The starting design is an antibody Fv that sits against the strands and adjoining loops of an HPr domain-containing protein from unclassified Candidatus Omnitrophota.

Target sequence: MVTIKKKLVVRNKQGLHARPAALFVQIANKFDSEVTVVKDDLEVNGKSIMGILTLAAEKDSSITIIATGKDAHQALLELEKIVTVEETEQKHKAQDASLKARTEAHRGGQAPHSGGQVKHTSEGKAKRCSS

Starting design: VH: QVQLQQSGPRLVRPSQTLSLTCAISGDSITNIRYAWSWIRQSPSRGLEWLGRTNANPYGPNYYAVSVKSRITVNPDTSRNQFTLQLNSVTPEDTALYYCARGDKKNGEPTGFAYWGQGTLVTVSS VL: QSALTQPASVSGSPGQSITISCTGTSSDVGDLEHVSWYQQHPDKAPKVLLYDVSKRASGVSSRFSGSKSGNTASLTISGLQAEDQADYHCSSSINYPIWVFGGGTKLTVL

Here is the predicted structure of the unmutated complex.
């Protein structure tokens, strides 16, 4: 049983809303590890779409991702990409059928709600649960 | 003033479920700055943190590894209280049980500022 | 066995200073985070003295101070008084969200 914790700054221009939130939850659900996301004092289940949306984590805000389980390291690596990497056409092509062409969050029609919603800057720290 | 008032049975037979309730006054269980814990104390193990909940319906509950398979901590927001259920008890679960409020800093509890009065639960035949 | 080790007992005379240690017992524990200290008199619930290593809880005398270096936290009681005779417990978060307590230290005032 491994616990890994990392504090991140949201770099995705849409924040963890709409498509990035859905992708985060989809990816988190691929792993057996428990996933918790923390913003300020609010703790949410990272595998719950309602949990992620409740965070209201916008661009430039700080969040902490905590993963516990055998695949925690891989889970954190994949989830970090969604949070910290600006969206590219490649990532959205992997998600899209014809419907995506009309709902694509990353094609110029979406502006992230970035701004002064950064609440803290504490550095991320990985911890392990020793069995 | 924040007060934590415990209630529940004091004698439980082996293999049964231990159930305790902690009623909160002077604060709201839904306050995101807090986490609500159960802690027990016995001569052989001292103080032992068992688990916590927060009343965020989209948040996780957390449990100590030693009891994780047998424990549930549930909030009841309508009654401003939370409960402990510990299944399949043995005499080793005989202890003085406390509920406690954990204050948070960046989502992590920093300590237990308020404690209930304690409930001595005996597990025996 | 607790993940945090405290001495089983310490003693001191009125007016003296004493220190109680709290040490992580495993290499996976690492540095202690959010260390807190509790005083417990017989038949009473624990009372928080310090939190976040060194911050005193409301109403706690400045005779109580805390510090940390690496995986060892310390509680110091200066100007020891008879009413300080009690059990003292440390606690820490060691792997979010897991909390642990030390085994406790009985302080005797001679």
């Amino acid at each position: 049983m491994v616990t890994i914790k990392k504090k991140l700054v949201v770099r995705n221009k849409q924040g963890l809303h709409a498509r990035p939130a859905a992708l985060f939850v989809q990816i988190a659900n691929k792993f057996d590890s428990e996933v918790t996301v923390v913003k300020d004092d609010l703790e949410v289940n990272g595998k719950s779409i309602m949990g992620i949306l409740t965070l209201a984590a916008e661009k430039d805000s700080s969040i902490t991702i905590i993963a516990t389980g055998k695949d925690a390291h891989q889970a954190l690596l994949e989830l970090e990409k969604i949070v910290t990497v600006e969206e590219t056409e490649q990532k959205h092509k992997a998600q899209d059928a014809s419907l995506k062409a009309r709902t694509e969050a990353h094609r110029g029609g979406q502006a992230p709600h970035s701004g002064g919603q950064v609440k803290h800057t504490s550095e991320g720290k990985a911890k392990r649960c020793s069995s | 003033q924040v007060q934590l008032q415990q209630s529940g049975p004091r004698l439980v037979r082996p293999s049964q479920t231990l159930s305790l309730t902690c009623a909160i006054s002077g604060d709201s269980i839904t306050n995101i700055r807090y986490a609500w814990s159960w802690i027990r104390q016995s001569p052989s193990r001292g103080l032992e943190w068992l688990g916590r909940t927060n009343a965020n319906p989209y948040g996780p509950n957390y449990y100590a590894v030693s009891v994780k398979s047998r424990i549930t901590v549930n909030p009841d927001t309508s009654r401003n209280q939370f409960t402990l259920q510990l299944n399949s008890v043995t005499p080793e679960d005989t202890a003085l049980y406390y509920c406690a409020r954990g204050d948070k800093k960046n989502g992590e509890p920093t300590g237990f500022a308020y404690w209930g009065q304690g409930t001595l639960v005996t597990v025996s035949s | 066995q607790s993940a945090l080790t405290q001495p089983a007992s310490v003693s001191g005379s009125p007016g003296q200073s004493i220190t109680i240690s709290c040490t992580g017992t495993s290499s996976d524990v690492g540095d202690l985070e959010h260390v807190s200290w509790y005083q417990q008199h017989p038949d009473k619930a624990p009372k928080v003295l310090l939190y976040d290593v060194s911050k005193r809880a409301s109403g706690v005398s400045s005779r109580f101070s805390g510090s940390k270096s690496g995986n060892t936290a310390s509680l110091t009681i200066s100007g020891l008084q008879a009413e300080d005779q009690a059990d003292y417990h440390c606690s820490s978060s060691i792997n979010y969200p897991i909390w642990v307590f030390g085994g406790g230290t009985k302080l005797t005032v001679l």

All structures and outcomes here come from computational prediction and scoring of the interface, not from measurement. Antibody residues carry H: or L: for the heavy or light chain and are numbered sequentially along each; target residues have no prefix.

Target E43 forms salt bridges with H:R52 and H:K104 and hydrogen bonds with H:N54 and L:Y96. CDR-H3 hydrogen-bonds to the loop at D40 and D41, while CDR-H2 runs past N45 to the helical residues M50 and G51. Further salt bridges join K5 to H:E108 and L:E33, and E34 to H:K68. Each trial is compared with the reference, the best design so far.

## Trial 1: H:R33→H and H:P60→F

H:R33 in CDR-H1 only grazes D41, while H:P60 in CDR-H2 rests against T36, E43 and V44. What happens with histidine and phenylalanine in their places?

The pair scores above the start and becomes the reference. H:H33 hydrogen-bonds to D41 and packs against it, and H:F60 lies against E34 and N45. H:K104 gains packing with D41, though H:K68 loses its salt bridge. Closer engagement of D41 may help, but this trial cannot separate the mutations.

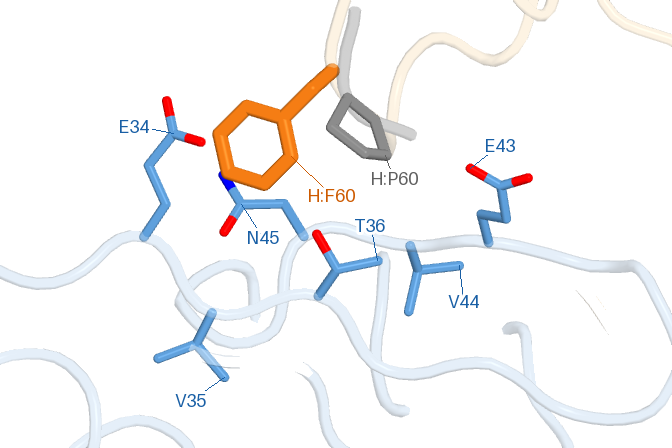
H:P60→F, with the old side chain gray, the new one orange, and target residues including E34, T36, E43 and N45 blue. The close-ups each come from a single predicted structure, whose polar contacts are dashed; the text counts only contacts that most of the models share.

## Trial 2: H:Y58→L

H:Y58 in CDR-H2 covers M50 and G51 and shares a backbone hydrogen bond with N45. How does leucine compare?

It is predicted to be neutral, and the reference stands. Leucine keeps those contacts and also reaches T54, suggesting that this patch does not require an aromatic ring.

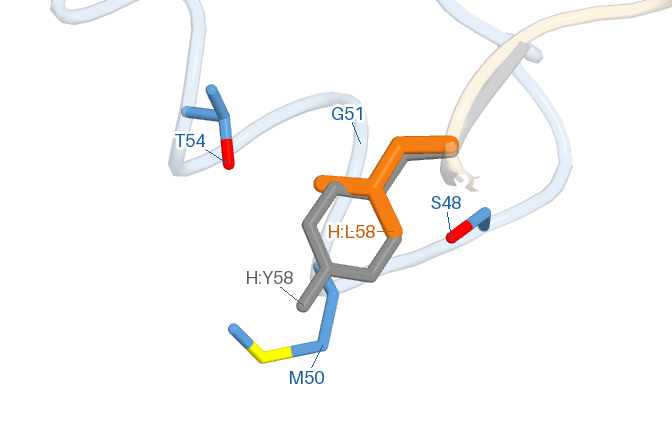
H:Y58→L beside S48, M50, G51 and T54.

## Trial 3: H:G111→M

H:G111 in CDR-H3 has no lasting contact with the target. Does a methionine here matter?

The mutation is predicted to be beneficial and is carried forward. The pose shifts, but methionine makes no consistent contact either, so the contacts leave the gain unexplained.

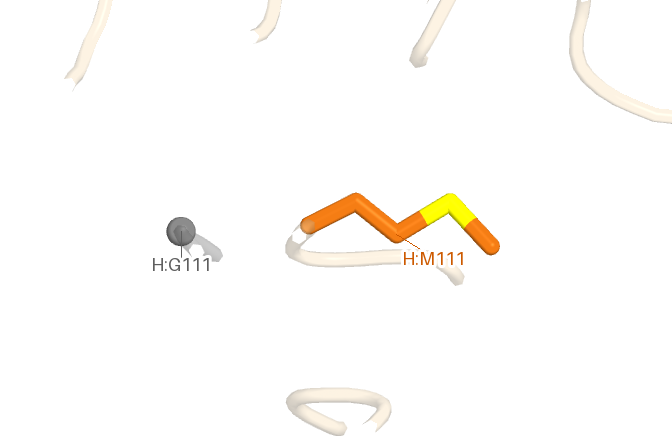
H:G111→M, with no target residue near enough to draw.

## Trial 4: H:Y58→T

What if the tyrosine at H:58, bonded to the N45 backbone and lying over M50 and G51, becomes threonine?

This scores far below the reference. The backbone bond and G51 contact survive, but M50 packing disappears and the antibody shifts. Since leucine is tolerated, threonine is probably too short or too polar to cover the methionine.

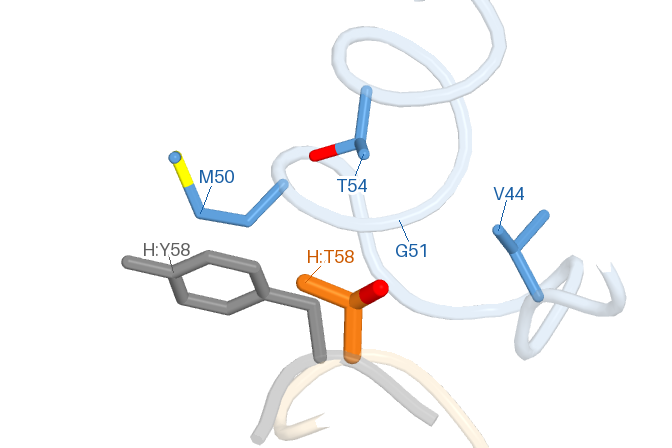
H:Y58→T near M50, G51 and T54, with the old binder laid onto the new pose.

## Trial 5: H:K104→R

H:K104 in CDR-H3 pairs with E43, leans on D41 and hydrogen-bonds to the D41 backbone. How does arginine, also positive, fare?

It is predicted to be deleterious. The salt bridge and packing persist in a shifted pose, and H:F60 gains contact with T36, but the backbone bond is lost. Lysine's compact amino group may fit between the two partners better than a broad guanidinium.

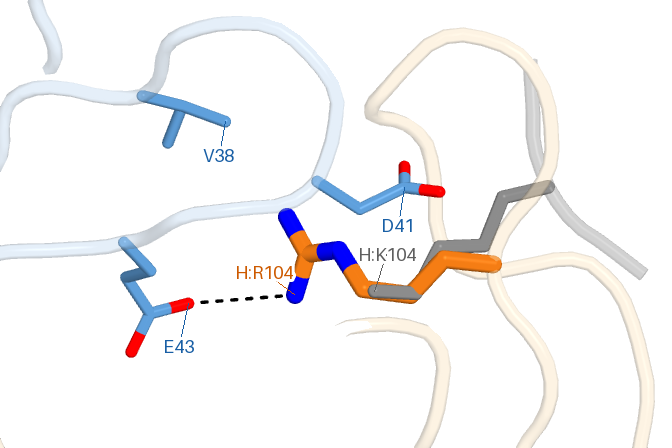
H:K104→R with V38, D41 and E43.

## Trial 6: H:I32→V

H:I32 in CDR-H1 sits against D41 and L42. What does trimming it to valine do?

The design scores level with the reference, so isoleucine stays. The pose moves and valine only brushes both residues, which suggests that this packing contributes little.

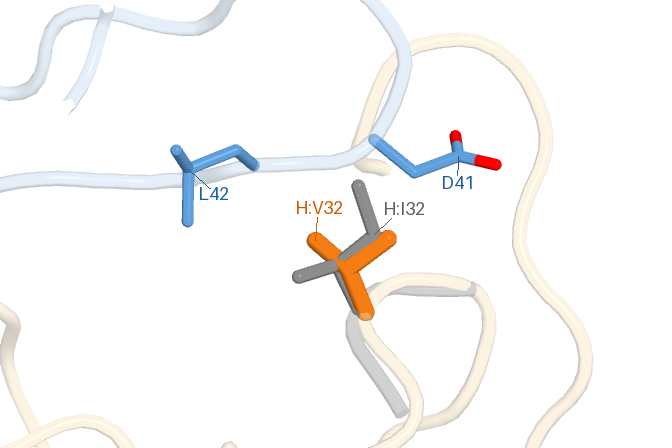
H:I32→V next to D41 and L42.

## Trial 7: L:Y96→K

L:Y96 in CDR-L3 hydrogen-bonds to E43 and packs against I66. What does lysine bring to this partly acidic surface?

It scores below the reference. The pose changes, both contacts vanish, and lysine merely skims K5. Tyrosine probably suits the site because it offers a ring to the isoleucine and a hydroxyl to the glutamate.

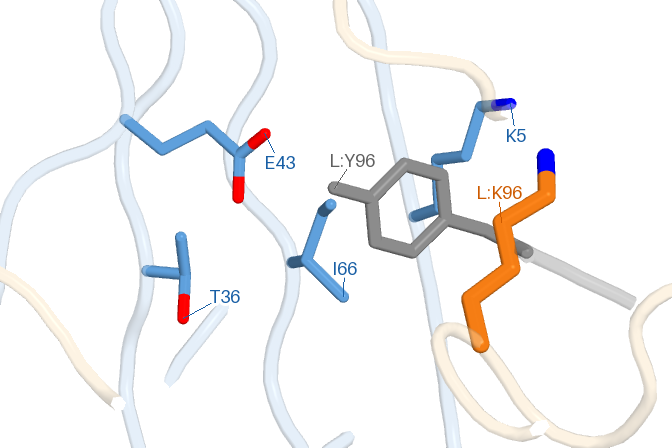
L:Y96→K among K5, T36, E43 and I66.

## Trial 8: H:R52→K and H:E108→Q

H:R52 in CDR-H2 forms a salt bridge with E43, as H:E108 in CDR-H3 does with K5. What follows from swapping in lysine and glutamine?

Together they are predicted to be deleterious. H:K52 hardly reaches E43, and H:Q108 holds K5 by a hydrogen bond alone. The shifted pose brings L:N95 against T3. The lost salt bridges are the likely cost, though their separate shares are unknown.

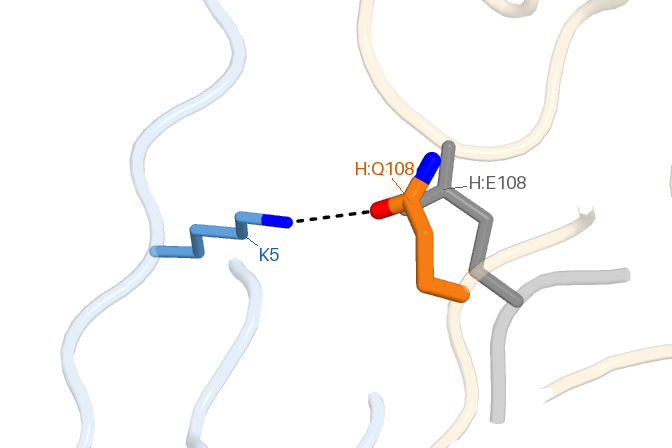
H:E108→Q facing K5.

## Trial 9: H:T110→I

H:T110 in CDR-H3 makes no stable target contact. Does the more hydrophobic isoleucine change anything?

The prediction is neutral, and the mutation is not kept. Although the pose shifts, isoleucine likewise finds no regular partner on the target.

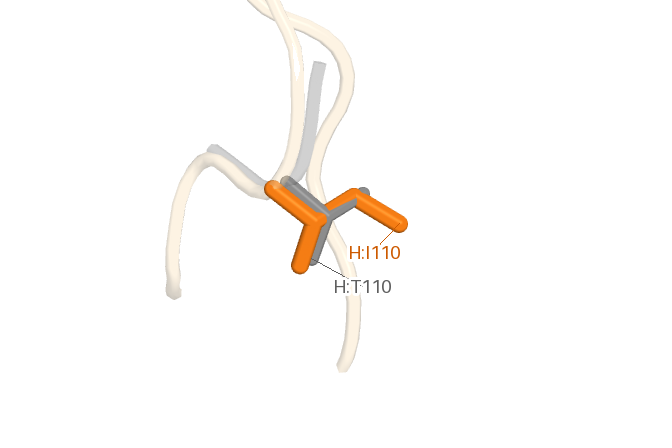
H:T110→I, with no target residue within drawing range.

## Trial 10: H:G107→H

H:G107 in CDR-H3 hydrogen-bonds to D41 through its backbone. What comes of giving it a histidine side chain?

The result scores below the reference. Histidine keeps the bond and adds packing with V38 and T64, so the contacts alone do not explain the drop. The pose moves, and the loop may need glycine's small size or flexibility.

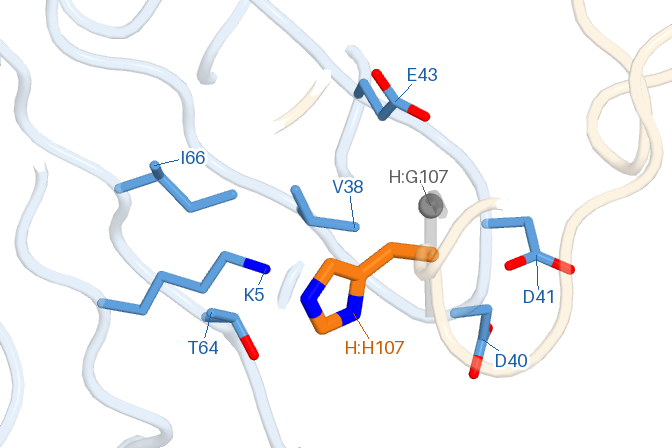
H:G107→H amid target residues including V38, D40, D41 and T64.

## Trial 11: H:H33→R

H:H33 packs against D41 and hydrogen-bonds to it. What happens when the original arginine returns?

The reversal is predicted to be strongly deleterious. Arginine scarcely meets D41, and in the altered pose H:K104 loses its packing there, while H:F60 picks up T36. This isolates H:33 and suggests that histidine contributed to the gain in trial 1.

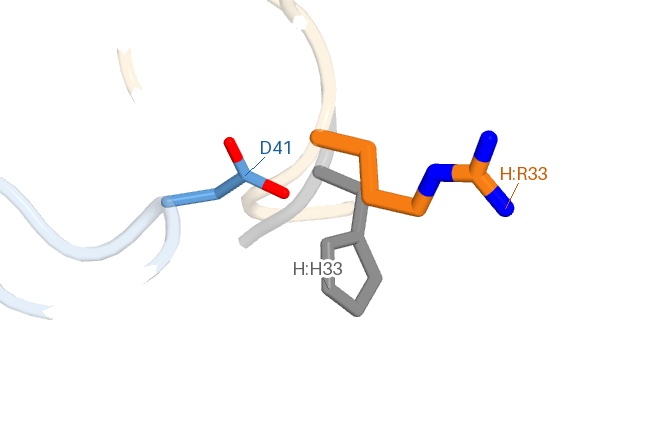
H:H33→R beside D41.

## Trial 12: H:H33→K

How does lysine do in place of the same histidine, which is bonded to and packed against the acidic D41?

It scores far below the reference. The pose shifts and lysine makes only glancing contact. With both long, positive side chains faring poorly, histidine's shape and hydrogen-bond geometry appear to matter more than an opposite charge.

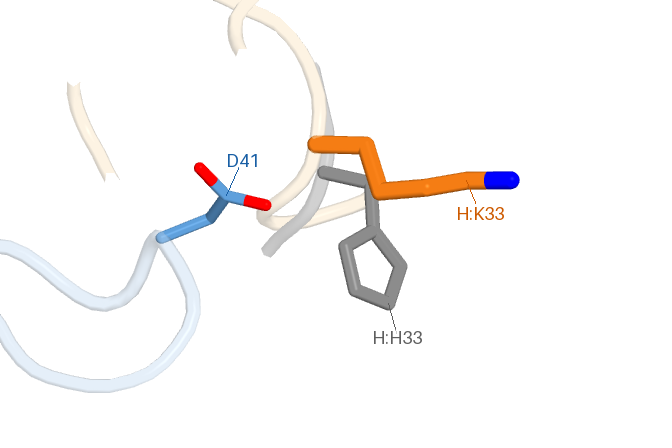
H:H33→K beside D41.

## Trial 13: L:W99→R

L:W99 in CDR-L3 has no persistent contact with the target. What is the effect of exchanging it for arginine?

The design scores above the reference and replaces it. Arginine does not steadily touch the target either. The pose shifts, so the effect may be indirect, but the contacts offer no explanation.

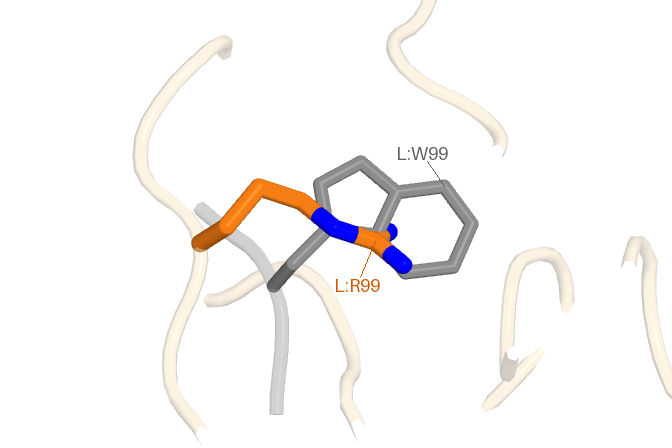
L:W99→R, with no target residue close enough to show.

## Trial 14: H:F60→R and H:K104→Y

H:F60 lies against E34 and N45, and H:K104 links D41 with E43. How do arginine and tyrosine perform in their places?

The combination is predicted to be strongly deleterious. H:R60 packs and forms a salt bridge with E34, and hydrogen-bonds to T36, N45 and the V35 backbone. H:Y104, however, loses E43 and only grazes D41, and L:Y96 loses packing with T36 as the pose shifts. Losing the lysine plausibly outweighs the new bonds, although H:R60 is not tested alone.

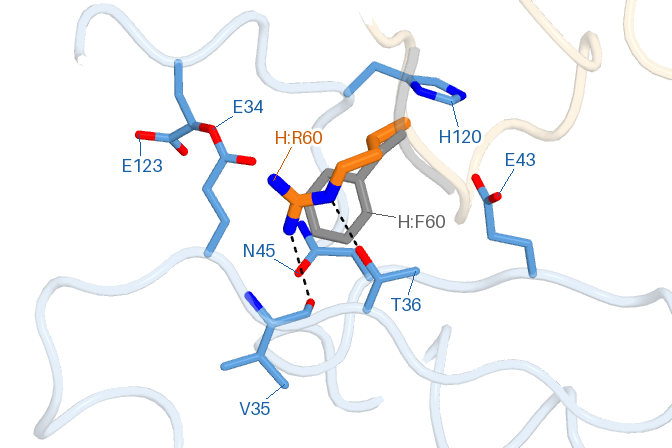
H:F60→R near E34, V35, T36 and N45, with the old binder laid onto the new pose.

## Trial 15: H:K104→T and H:K105→R

H:K104 engages both D41 and E43, whereas its CDR-H3 neighbour H:K105 just brushes D41. What if they become threonine and arginine?

The pair scores far below the reference. In a shifted pose, H:T104 still rests on D41 but lacks the salt bridge and backbone bond, and H:R105 remains marginal. The change at H:104 is the likelier cause, in line with trial 5, though it is not isolated here.

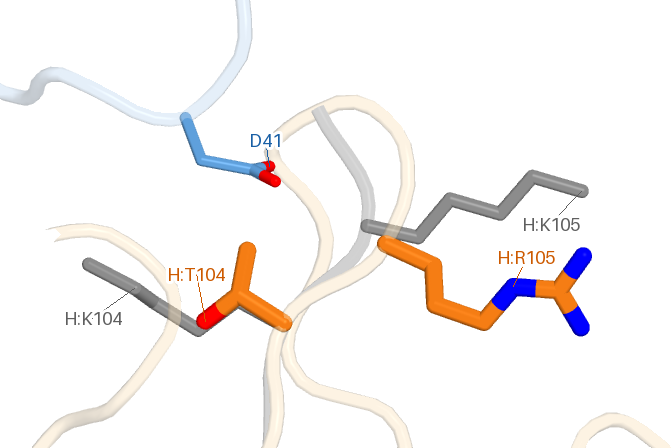
H:K104→T and H:K105→R near D41, with the old binder laid onto the new pose.

## The resulting design

The best design is the reference from trial 13. It carries H:R33→H, H:P60→F, H:G111→M and L:W99→R, scores far above the start, and has a confidently predicted interface.

Final design: VH: QVQLQQSGPRLVRPSQTLSLTCAISGDSITNIHYAWSWIRQSPSRGLEWLGRTNANPYGFNYYAVSVKSRITVNPDTSRNQFTLQLNSVTPEDTALYYCARGDKKNGEPTMFAYWGQGTLVTVSS VL: QSALTQPASVSGSPGQSITISCTGTSSDVGDLEHVSWYQQHPDKAPKVLLYDVSKRASGVSSRFSGSKSGNTASLTISGLQAEDQADYHCSSSINYPIRVFGGGTKLTVL

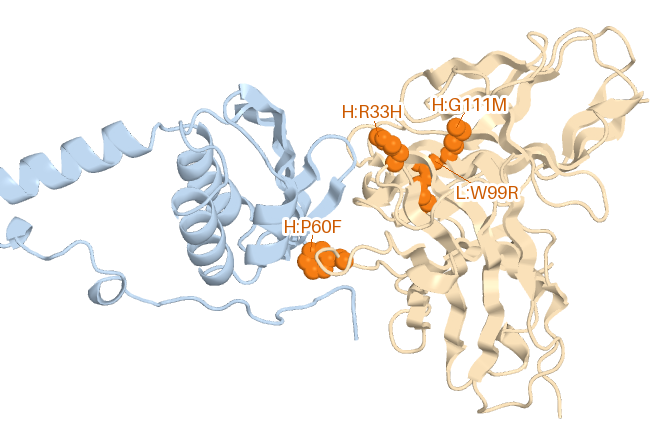
The final complex, with the target pale blue, the binder pale orange, and side chains that differ from the start as orange spheres.

The predictions favor a binder that fits precisely around D41 and E43. That means histidine at H:33, lysine at H:104 to reach both residues, glycine at H:107, and tyrosine at L:96 to span E43 and I66. They also favor keeping H:R52 and H:E108, tested only together, as charged partners for E43 and K5. H:58 needs enough hydrophobic bulk to cover M50, which tyrosine or leucine supplies.

Methionine at H:111 and arginine at L:99 are favored without steady target contact, while the separate value of H:F60 is unknown. H:32 and H:110 tolerate the mutations tried. The predictions argue against a short polar residue at H:58, replacing H:K104, and placing long, positive side chains at H:33 or L:96 simply because the nearby surface is acidic.